Engineer: The target is a DUF4259 domain-containing protein from Embleya, or possibly one domain of it.

Target sequence: MGSWGVGPFDNDMATDFVRDLDNSPGSERIVMIERALEASADPSEGFLDHDEAAVAVAAAAIIAASLPGGTPFQVAFEPGSLTGEGLESIPTTVPQLAARALERVIAEDSELDTLWAETNEHEAWRTSVRMLRDSLTEAANEGA

Starting nanobody, numbered sequentially along the chain: EVQLVESGGGLVQAGGSLRLSCVASGIIFNNGFMAWYRQPPGNERDWVATIFGKKTGSADSVKGRFTVSRDNAKNTLYLQMNSLEPEDTATYYCWDQIVGIWGQGTLVTVSS

Modelled complex:
């Protein structure tokens, strides 16, 4: 696992996901994000793979940044920066889906949470995920 | 060029208070994730507190004593540190989690 920090984009899975979005037509980006979130939010497997969890956190962060009051990504210093194309209007169901996805990321059956628990960064990481989840939950309630 | 510059560090007695500032330049100050970290002498960097939008969270070791806040109009992140202990001695760094950059650090020394 190529993680160098606790941030939503501080790992290879997240940066690969952003690259895939940047290389996709704007019209496909929301569907790609929804699929990433659904992979985490669906409890049918009972186990959440750390790769899926990492991508779900990245997807949730992109949604939070794209909502009213959020800040568009400013990664202009890196090639392939996501421009916000295709994310100008977020479907009203997506913030809640993102919040549910993040609940799974820090749940008991999450491989990513277990891996972070073996580090001195677990508290920082879990706090950032909870803050992101709470922001998305608030957005879902306000948009309903 | 994006820069974060910390200030406000210094020597303070145990039980005292200090307020750190981190000024951002080269970016439009936003509601994204920003954090304070600290590096005690001879040790690795430890997380202190994070702000996202108006939400804040802090490490258990500083909870109730340290408060992070942000002033978007001034492109400034703050850390209010109260009830300081010798174990809080460290170089303090601000960090922008989305852009992935660090400041230069400001030294806080807490004497017993």
């Amino acid at each position: 696992m190529g993680s160098w920090g606790v941030g939503p984009f501080d790992n290879d899975m997240a940066t690969d996901f952003v690259r895939d979005l940047d290389n996709s037509p704007g019209s496909e980006r929301i569907v790609m994000i929804e699929r990433a979130l659904e992979a985490s939010a669906d409890p049918s497997e009972g186990f959440l793979d750390h790769d899926e969890a990492a991508v779900a956190v990245a997807a949730a962060a992109i949604i939070a940044a794209s909502l009213p009051g959020g800040t568009p990504f400013q990664v202009a210093f890196e090639p392939g920066s996501l421009t916000g194309e295709g994310l100008e209007s977020i479907p009203t169901t997506v913030p809640q889906l993102a919040a549910r996805a993040l609940e799974r990321v820090i749940a008991e059956d999450s491989e990513l949470d277990t891996l972070w628990a073996e580090t001195n960064e677990h508290e920082a990481w879990r706090t950032s995920v909870r803050m992101l989840r709470d922001s998305l939950t608030e957005a879902a309630n306000e948009g309903a | 060029e994006v820069q974060l510059v910390e200030s406000g560090g210094g020597l303070v007695q145990a039980g005292g208070s200090l307020r750190l500032s981190c000024v951002a330049s080269g970016i439009i100050f936003n509601n994204g994730f920003m954090a304070w970290y600290r590096q005690p002498p001879g040790n690795e960097r430890d997380w202190v507190a994070t702000i996202f939008g108006k939400k804040t969270g802090s490490a258990d070791s500083v909870k109730g004593r340290f408060t992070v806040s942000r002033d978007n109009a001034k492109n400034t992140l703050y850390l209010q540190m109260n009830s300081l202990e010798p174990e809080d001695t460290a170089t303090y760094y601000c960090w922008d989690q989305i852009v992935g950059i660090w400041g230069q650090g400001t030294l806080v020394t807490v004497s017993s």

Analyst: The structures and binding changes discussed here all come from computational prediction, and none is an experimental observation.

Engineer: The first trial changes N to E at position 31, in the binder's CDR1. The asparagine hydrogen-bonds to the backbone of target G69. How does glutamate fare?

Analyst: It ties with the starting design in silico, so the start remains the current lead. E31 only grazes target T71, and binder F52 loses contact with target S135. Glutamate lacks asparagine's amide hydrogen-bond donor, but the bond to G69 apparently contributes little.

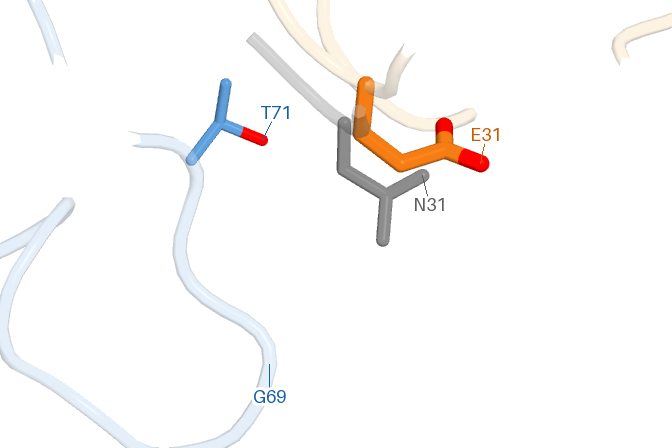
N to E at binder position 31, with the old side chain in gray, the new one in orange and target G69 and T71 in blue. Here and below, any dashes link polar atoms that lie close in one sampled model; only those that persist from model to model count as bonds in the text.

Engineer: What about T to F at position 50, in CDR2, where the threonine rests against target M131?

Analyst: That underperforms in silico by a wide margin, and the variant has no reliable placement on the target. M131 belongs to a helix, and a large, rigid ring may not fit between that helix and the binder. The threonine stays.

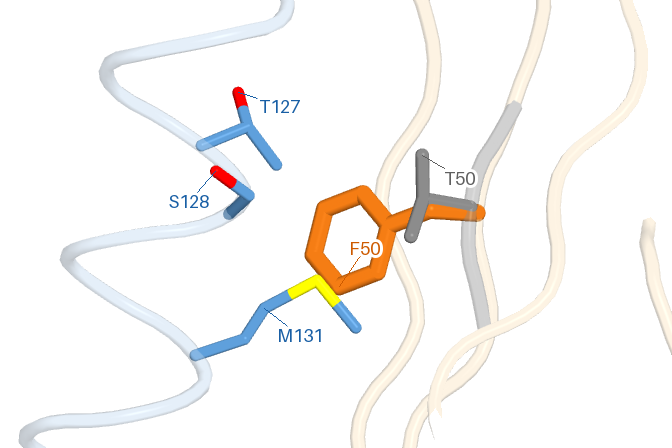
T to F at position 50, superimposed on the earlier pose, with target T127, S128 and M131.

Engineer: The next trial combines F to I at position 33, in CDR1, with F to L at position 52, in CDR2. Binder F33 contacts target S128 and L132, while F52 contacts target M131, L132 and S135. What happens?

Analyst: The pair underperforms in silico and is dropped. I33 touches target F73 instead of the helix. L52 keeps M131 and L132 and picks up target T71, which binder N30 loses. Smaller aliphatic side chains probably cover the helix less well than the rings do, though the cost cannot be assigned to either mutation.

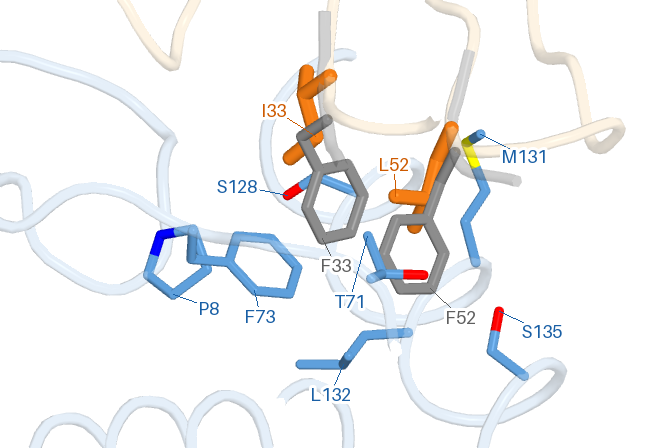
F to I at position 33 and F to L at position 52, with target residues including F73, S128, M131 and L132.

Engineer: And F to N at position 33 alone, replacing the ring that meets target S128 and L132?

Analyst: The variant underperforms heavily in silico, with no trustworthy bound arrangement. This single change shows that F33 matters to the prediction. A small polar amide is likely a poor substitute for a broad hydrophobic surface beside the target's leucine, so F33 is retained.

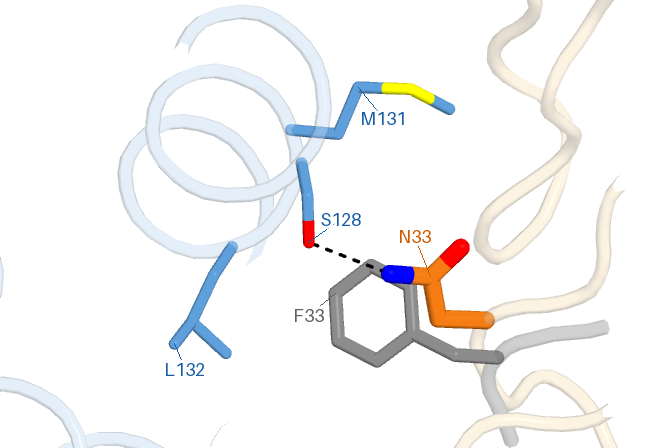
F to N at position 33, with target S128, M131 and L132.

Engineer: Now take F to P at position 33 together with I to A at position 98. Binder F33 lies against target S128 and L132, and I98, in CDR3, against target F73.

Analyst: In silico, this combination severely underperforms the current lead and is discarded. Its position on the target is too uncertain to read contacts from. Both mutations remove hydrophobic bulk, and proline also constrains the backbone. Losing F33 could be enough, so this says little about alanine at 98.

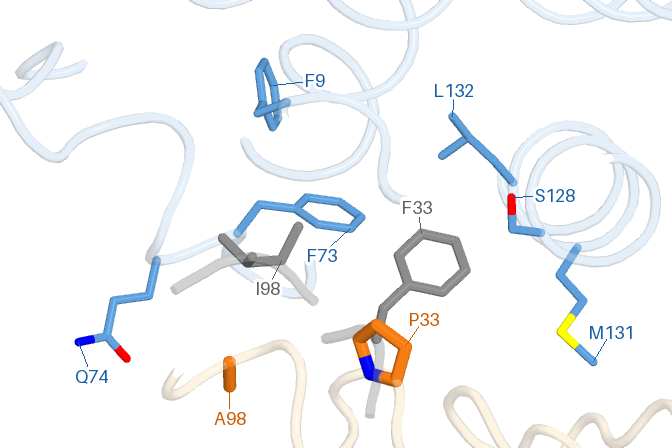
F to P at position 33 and I to A at position 98, with target residues including F73, S128 and L132.

Engineer: How about K to Y at position 55 with G to W at position 57, both in CDR2? The lysine runs along target M131 and D134 and forms a salt bridge with E138. The glycine just brushes target T127 and M131.

Analyst: Together they underperform badly in silico and are not kept. No dependable pose emerges. Adding large rings so near the target helix may crowd it, and the salt bridge is no longer possible, but the trial cannot separate those effects.

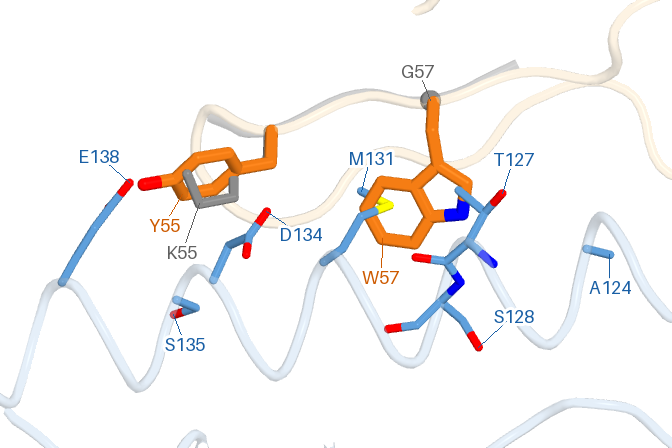
K to Y at position 55 and G to W at position 57, superimposed on the earlier pose, with target residues including T127, M131, D134 and E138.

Engineer: Binder I27, in CDR1, has no lasting contact with the target. What does I to F at position 27 do?

Analyst: It comes out level in silico, leaving the current lead unchanged. F27 does not engage the target either, which probably explains the tie. Elsewhere, binder Y37 gains a hydrogen bond to target E121, binder I98 reaches target Q74, and binder K55 replaces F52 against target S135, all without net benefit.

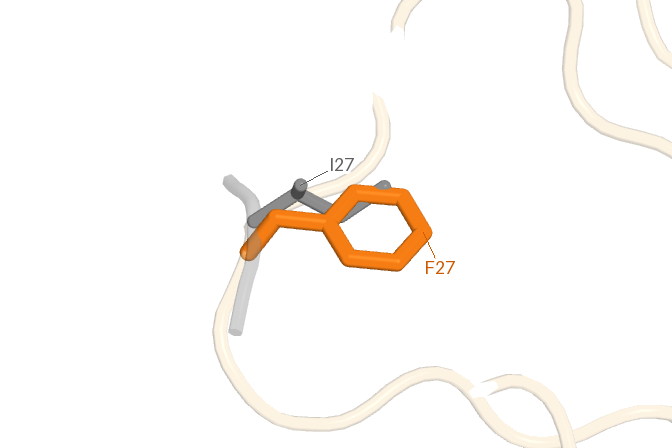
I to F at position 27, with the old binder superimposed on the new pose and no target residue near enough to show.

Engineer: What about I to F at position 98, where the isoleucine leans on target F73?

Analyst: The variant neither outperforms nor underperforms in silico, so it is not adopted. F98 keeps F73 and adds target F9, while binder K55 picks up target S135. The extra aromatic contact looks attractive, but hydrophobic area here does not seem to be what limits predicted binding.

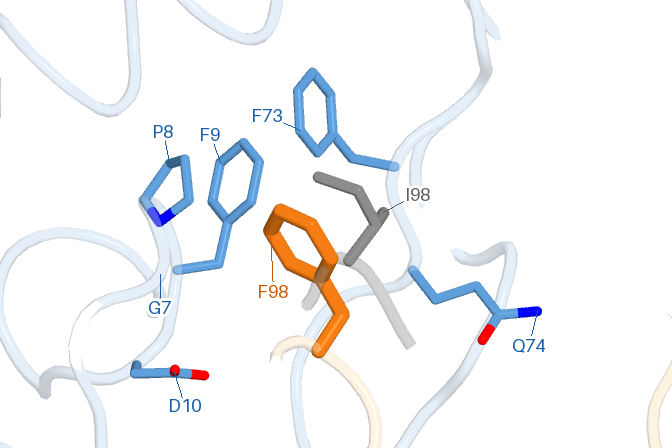
I to F at position 98, with target residues including F9, F73 and Q74.

Engineer: Next is K to S at position 55, replacing the lysine that contacts target M131 and D134 and pairs with E138. What is the result?

Analyst: It matches the current lead in silico without displacing it. S55 has only a faint contact with M131. Binder N30 shifts from target T71 to P72, and binder F52 trades target S135 for T71. The salt bridge appears dispensable, perhaps because surface charge pairs compete with water, or because those shifts compensate.

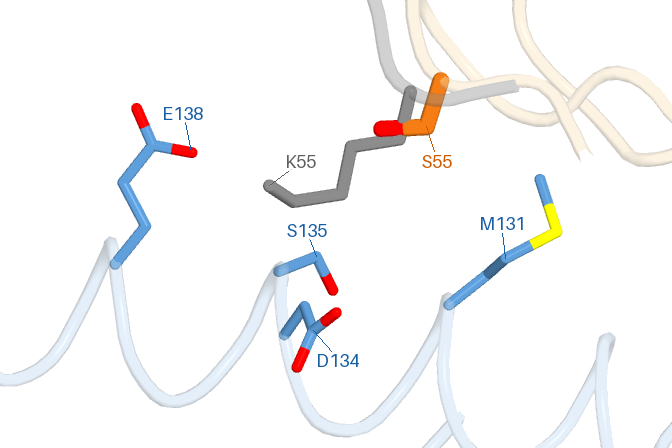
K to S at position 55, with target M131, D134, S135 and E138.

Engineer: And K to N at position 55, with the same contacts to target M131, D134 and E138 at stake?

Analyst: This one underperforms in silico, so the lysine stays. N55 lies against M131 but no longer engages the acidic residues. Serine gives those up too and is tolerated, so the lost charge cannot be the whole reason. The contacts do not explain the difference.

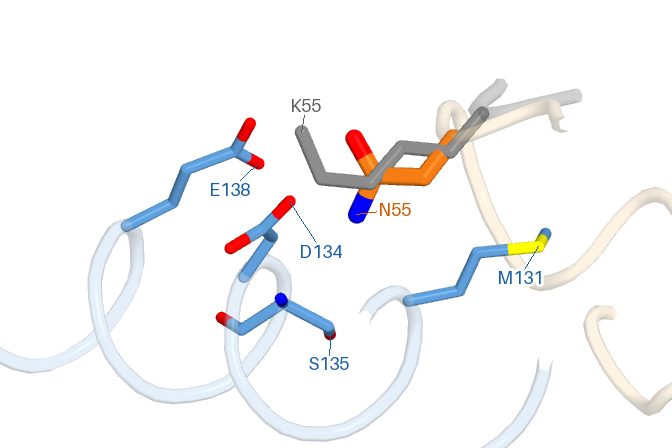
K to N at position 55, with target M131, D134, S135 and E138.

Engineer: What comes of I to F at position 28, a CDR1 residue that makes no consistent target contact?

Analyst: Performance in silico is essentially unchanged, and the mutation is left out. F28 also stays clear of the target, although binder K55 gains target S135. As at position 27, a larger hydrophobic side chain seems to offer nothing without a surface to meet.

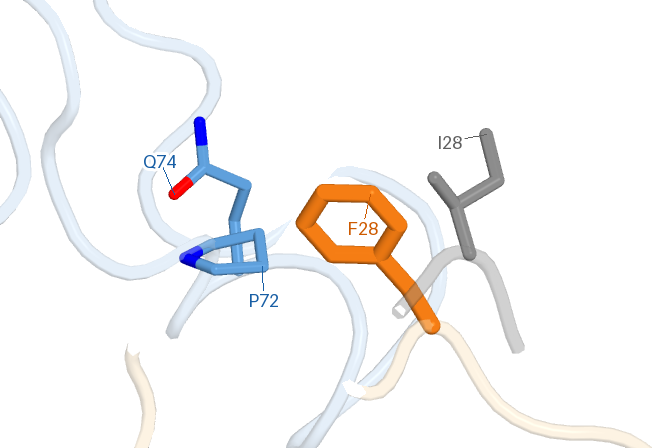
I to F at position 28, with target P72 and Q74.

Engineer: Consider I to D at position 98. The isoleucine in the current lead touches target F73. How does aspartate do?

Analyst: It outperforms in silico, and this variant becomes the current lead. D98 sits against target Q74 instead of F73, and binder K55 gains target S135. That last contact also appears in tied variants, so it is an unlikely cause. Since phenylalanine brings no gain here, this spot beside a target loop may suit a small polar residue that can stay hydrated. No hydrogen bond or salt bridge from D98 appears to account for the gain.

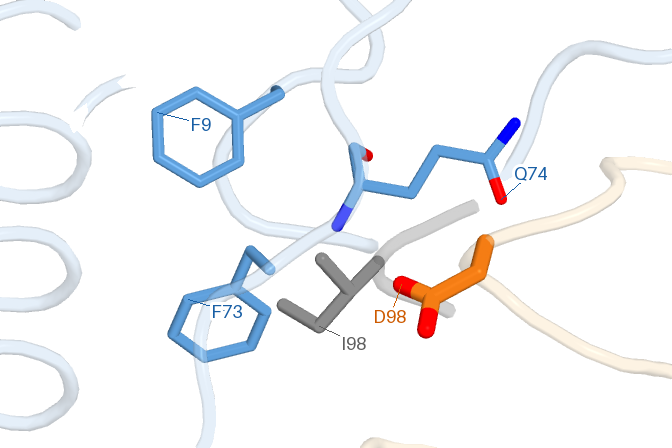
I to D at position 98, with target F9, F73 and Q74.

Engineer: With D98 carried forward, the next trial changes G to R at position 57. The glycine only skims target T127 and M131. What follows?

Analyst: The variant underperforms sharply in silico and is rejected. R57 presses against T127 and M131 and forms a salt bridge with target D134. Binder I28, F33 and W95 also gain contacts, with target Q74, L132 and G7 respectively. However, binder K55 loses target D134 and S135, and binder D60 loses its backbone hydrogen bond to target E123. A bulky residue here may disturb how the binder sits along the helix, which would also fit the earlier tryptophan variant. A new salt bridge does not guarantee better predicted binding.

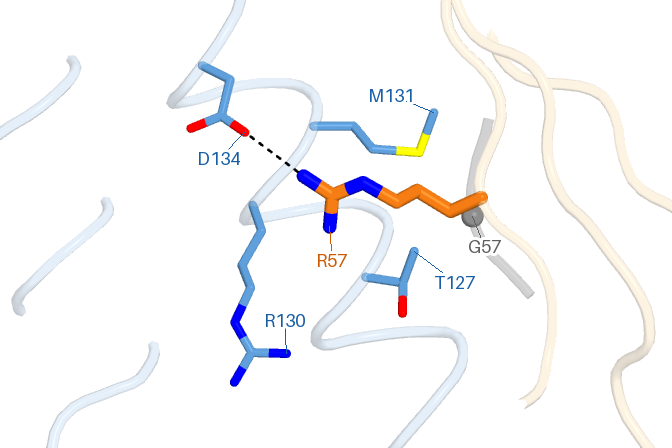
G to R at position 57, with target T127, R130, M131 and D134.

Engineer: How about G to R at position 53, also in CDR2, where the glycine has no persistent target contact?

Analyst: That draws even with the current lead in silico, and the glycine is kept. R53 lies against target A64 and hydrogen-bonds to its backbone and to target S135. There seems to be room for arginine, but the cost of ordering and dehydrating it may cancel what those bonds provide.

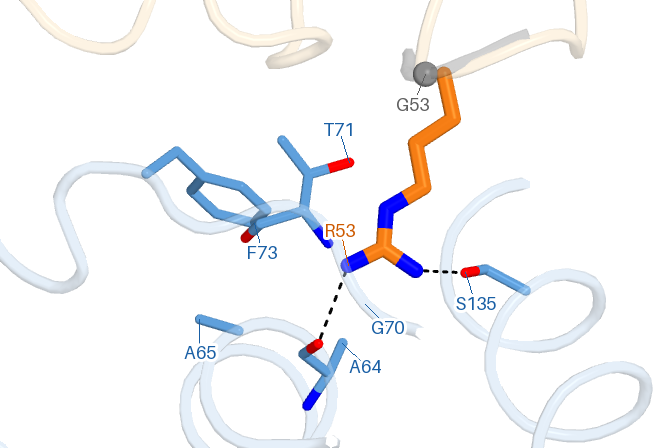
G to R at position 53, with target residues including A64 and S135.

Engineer: Binder G100, in CDR3, makes no stable contact with the target. What does G to T at position 100 give?

Analyst: It outperforms the current lead in silico and takes its place, retaining D98. T100 does not settle against the target either, but nearby binder Q97 moves from target G7 to F73. The benefit is probably indirect: threonine restricts the backbone more than glycine and may hold CDR3 in a more useful shape.

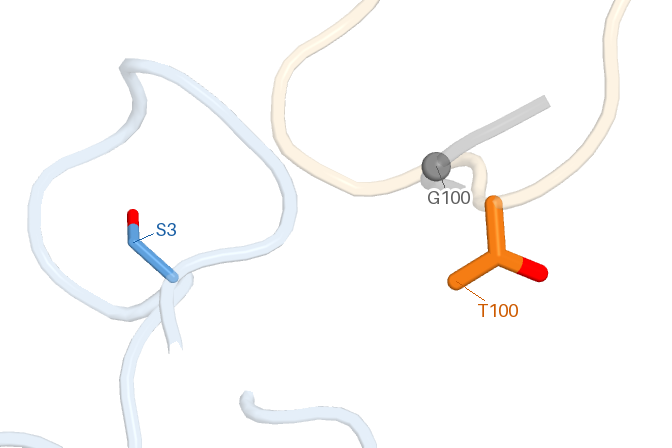
G to T at position 100, with target S3.

Engineer: On top of D98 and T100 come N to Y at position 30, in CDR1, and T to L at position 50, in CDR2. The asparagine touches target T71 and the threonine touches target M131. How does the pair fare?

Analyst: It outperforms in silico and becomes the current lead. Y30 has no regular target contact, whereas L50 spreads across target T127, S128 and M131. Leucine may fill space that threonine leaves open while fitting where phenylalanine's rigid ring apparently cannot. That makes it the more plausible contributor, but neither mutation is tested alone, so the credit belongs to the pair.

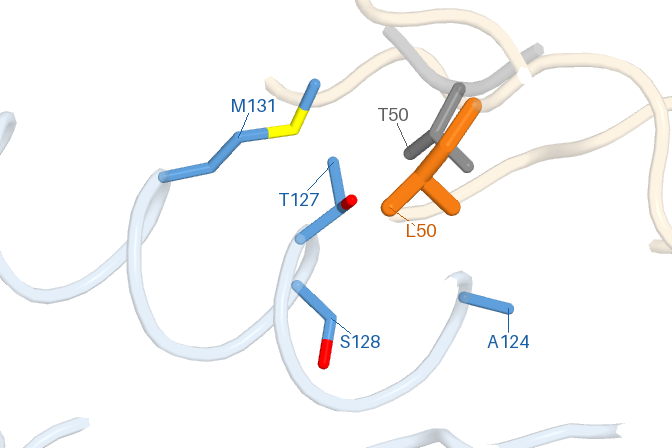
T to L at position 50, with target A124, T127, S128 and M131.

Engineer: Which design is best overall?

Analyst: This last one, with Y30, L50, D98 and T100. It outperforms the start in silico by a large margin, and its interface is predicted with confidence.

Final sequence: EVQLVESGGGLVQAGGSLRLSCVASGIIFYNGFMAWYRQPPGNERDWVALIFGKKTGSADSVKGRFTVSRDNAKNTLYLQMNSLEPEDTATYYCWDQDVTIWGQGTLVTVSS

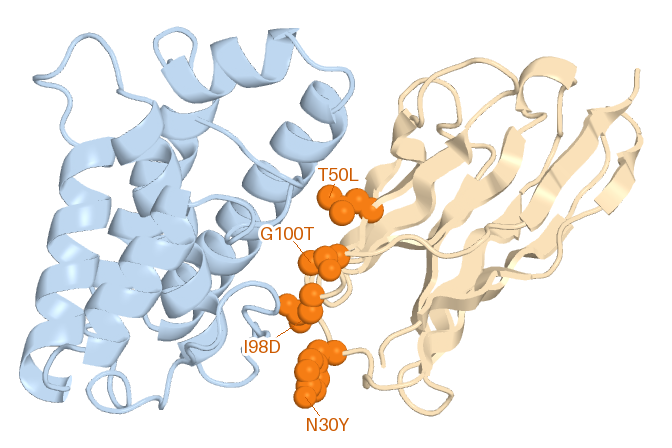
The whole final complex, with the target in pale blue, the binder in pale orange and the side chains that differ from the start as orange spheres.

Engineer: So what does this target want from a binder?

Analyst: The predictions favor well-fitted hydrophobic side chains along the target helix around M131. Binder F33 meets target S128, M131 and P8; L50 covers T127, S128 and M131; and F52 meets M131 and L132. Phenylalanine is best supported at 33, while the support for L50 and F52 comes from paired mutations. Framework W47 extends the patch over target E123, A124 and T127.

Polar contacts border this patch. Binder K55 pairs with target E138, though serine is tolerated there. Binder Y37 hydrogen-bonds to target E121, binder E44, R45 and D46 to target N120, and the backbone of binder D60 to target E123, despite their like charges. None of these framework residues is varied, so their importance is untested. In CDR3, binder W95 and Q97 touch target V6 and F73, and the predictions prefer aspartate at 98, beside target Q74, with threonine at 100.

Added bulk at binder position 27, 28 or 53 brings no predicted gain. The predictions argue against giving up the ring at 33, placing phenylalanine at 50 or asparagine at 55, and replacing the glycine at 57 with a large side chain.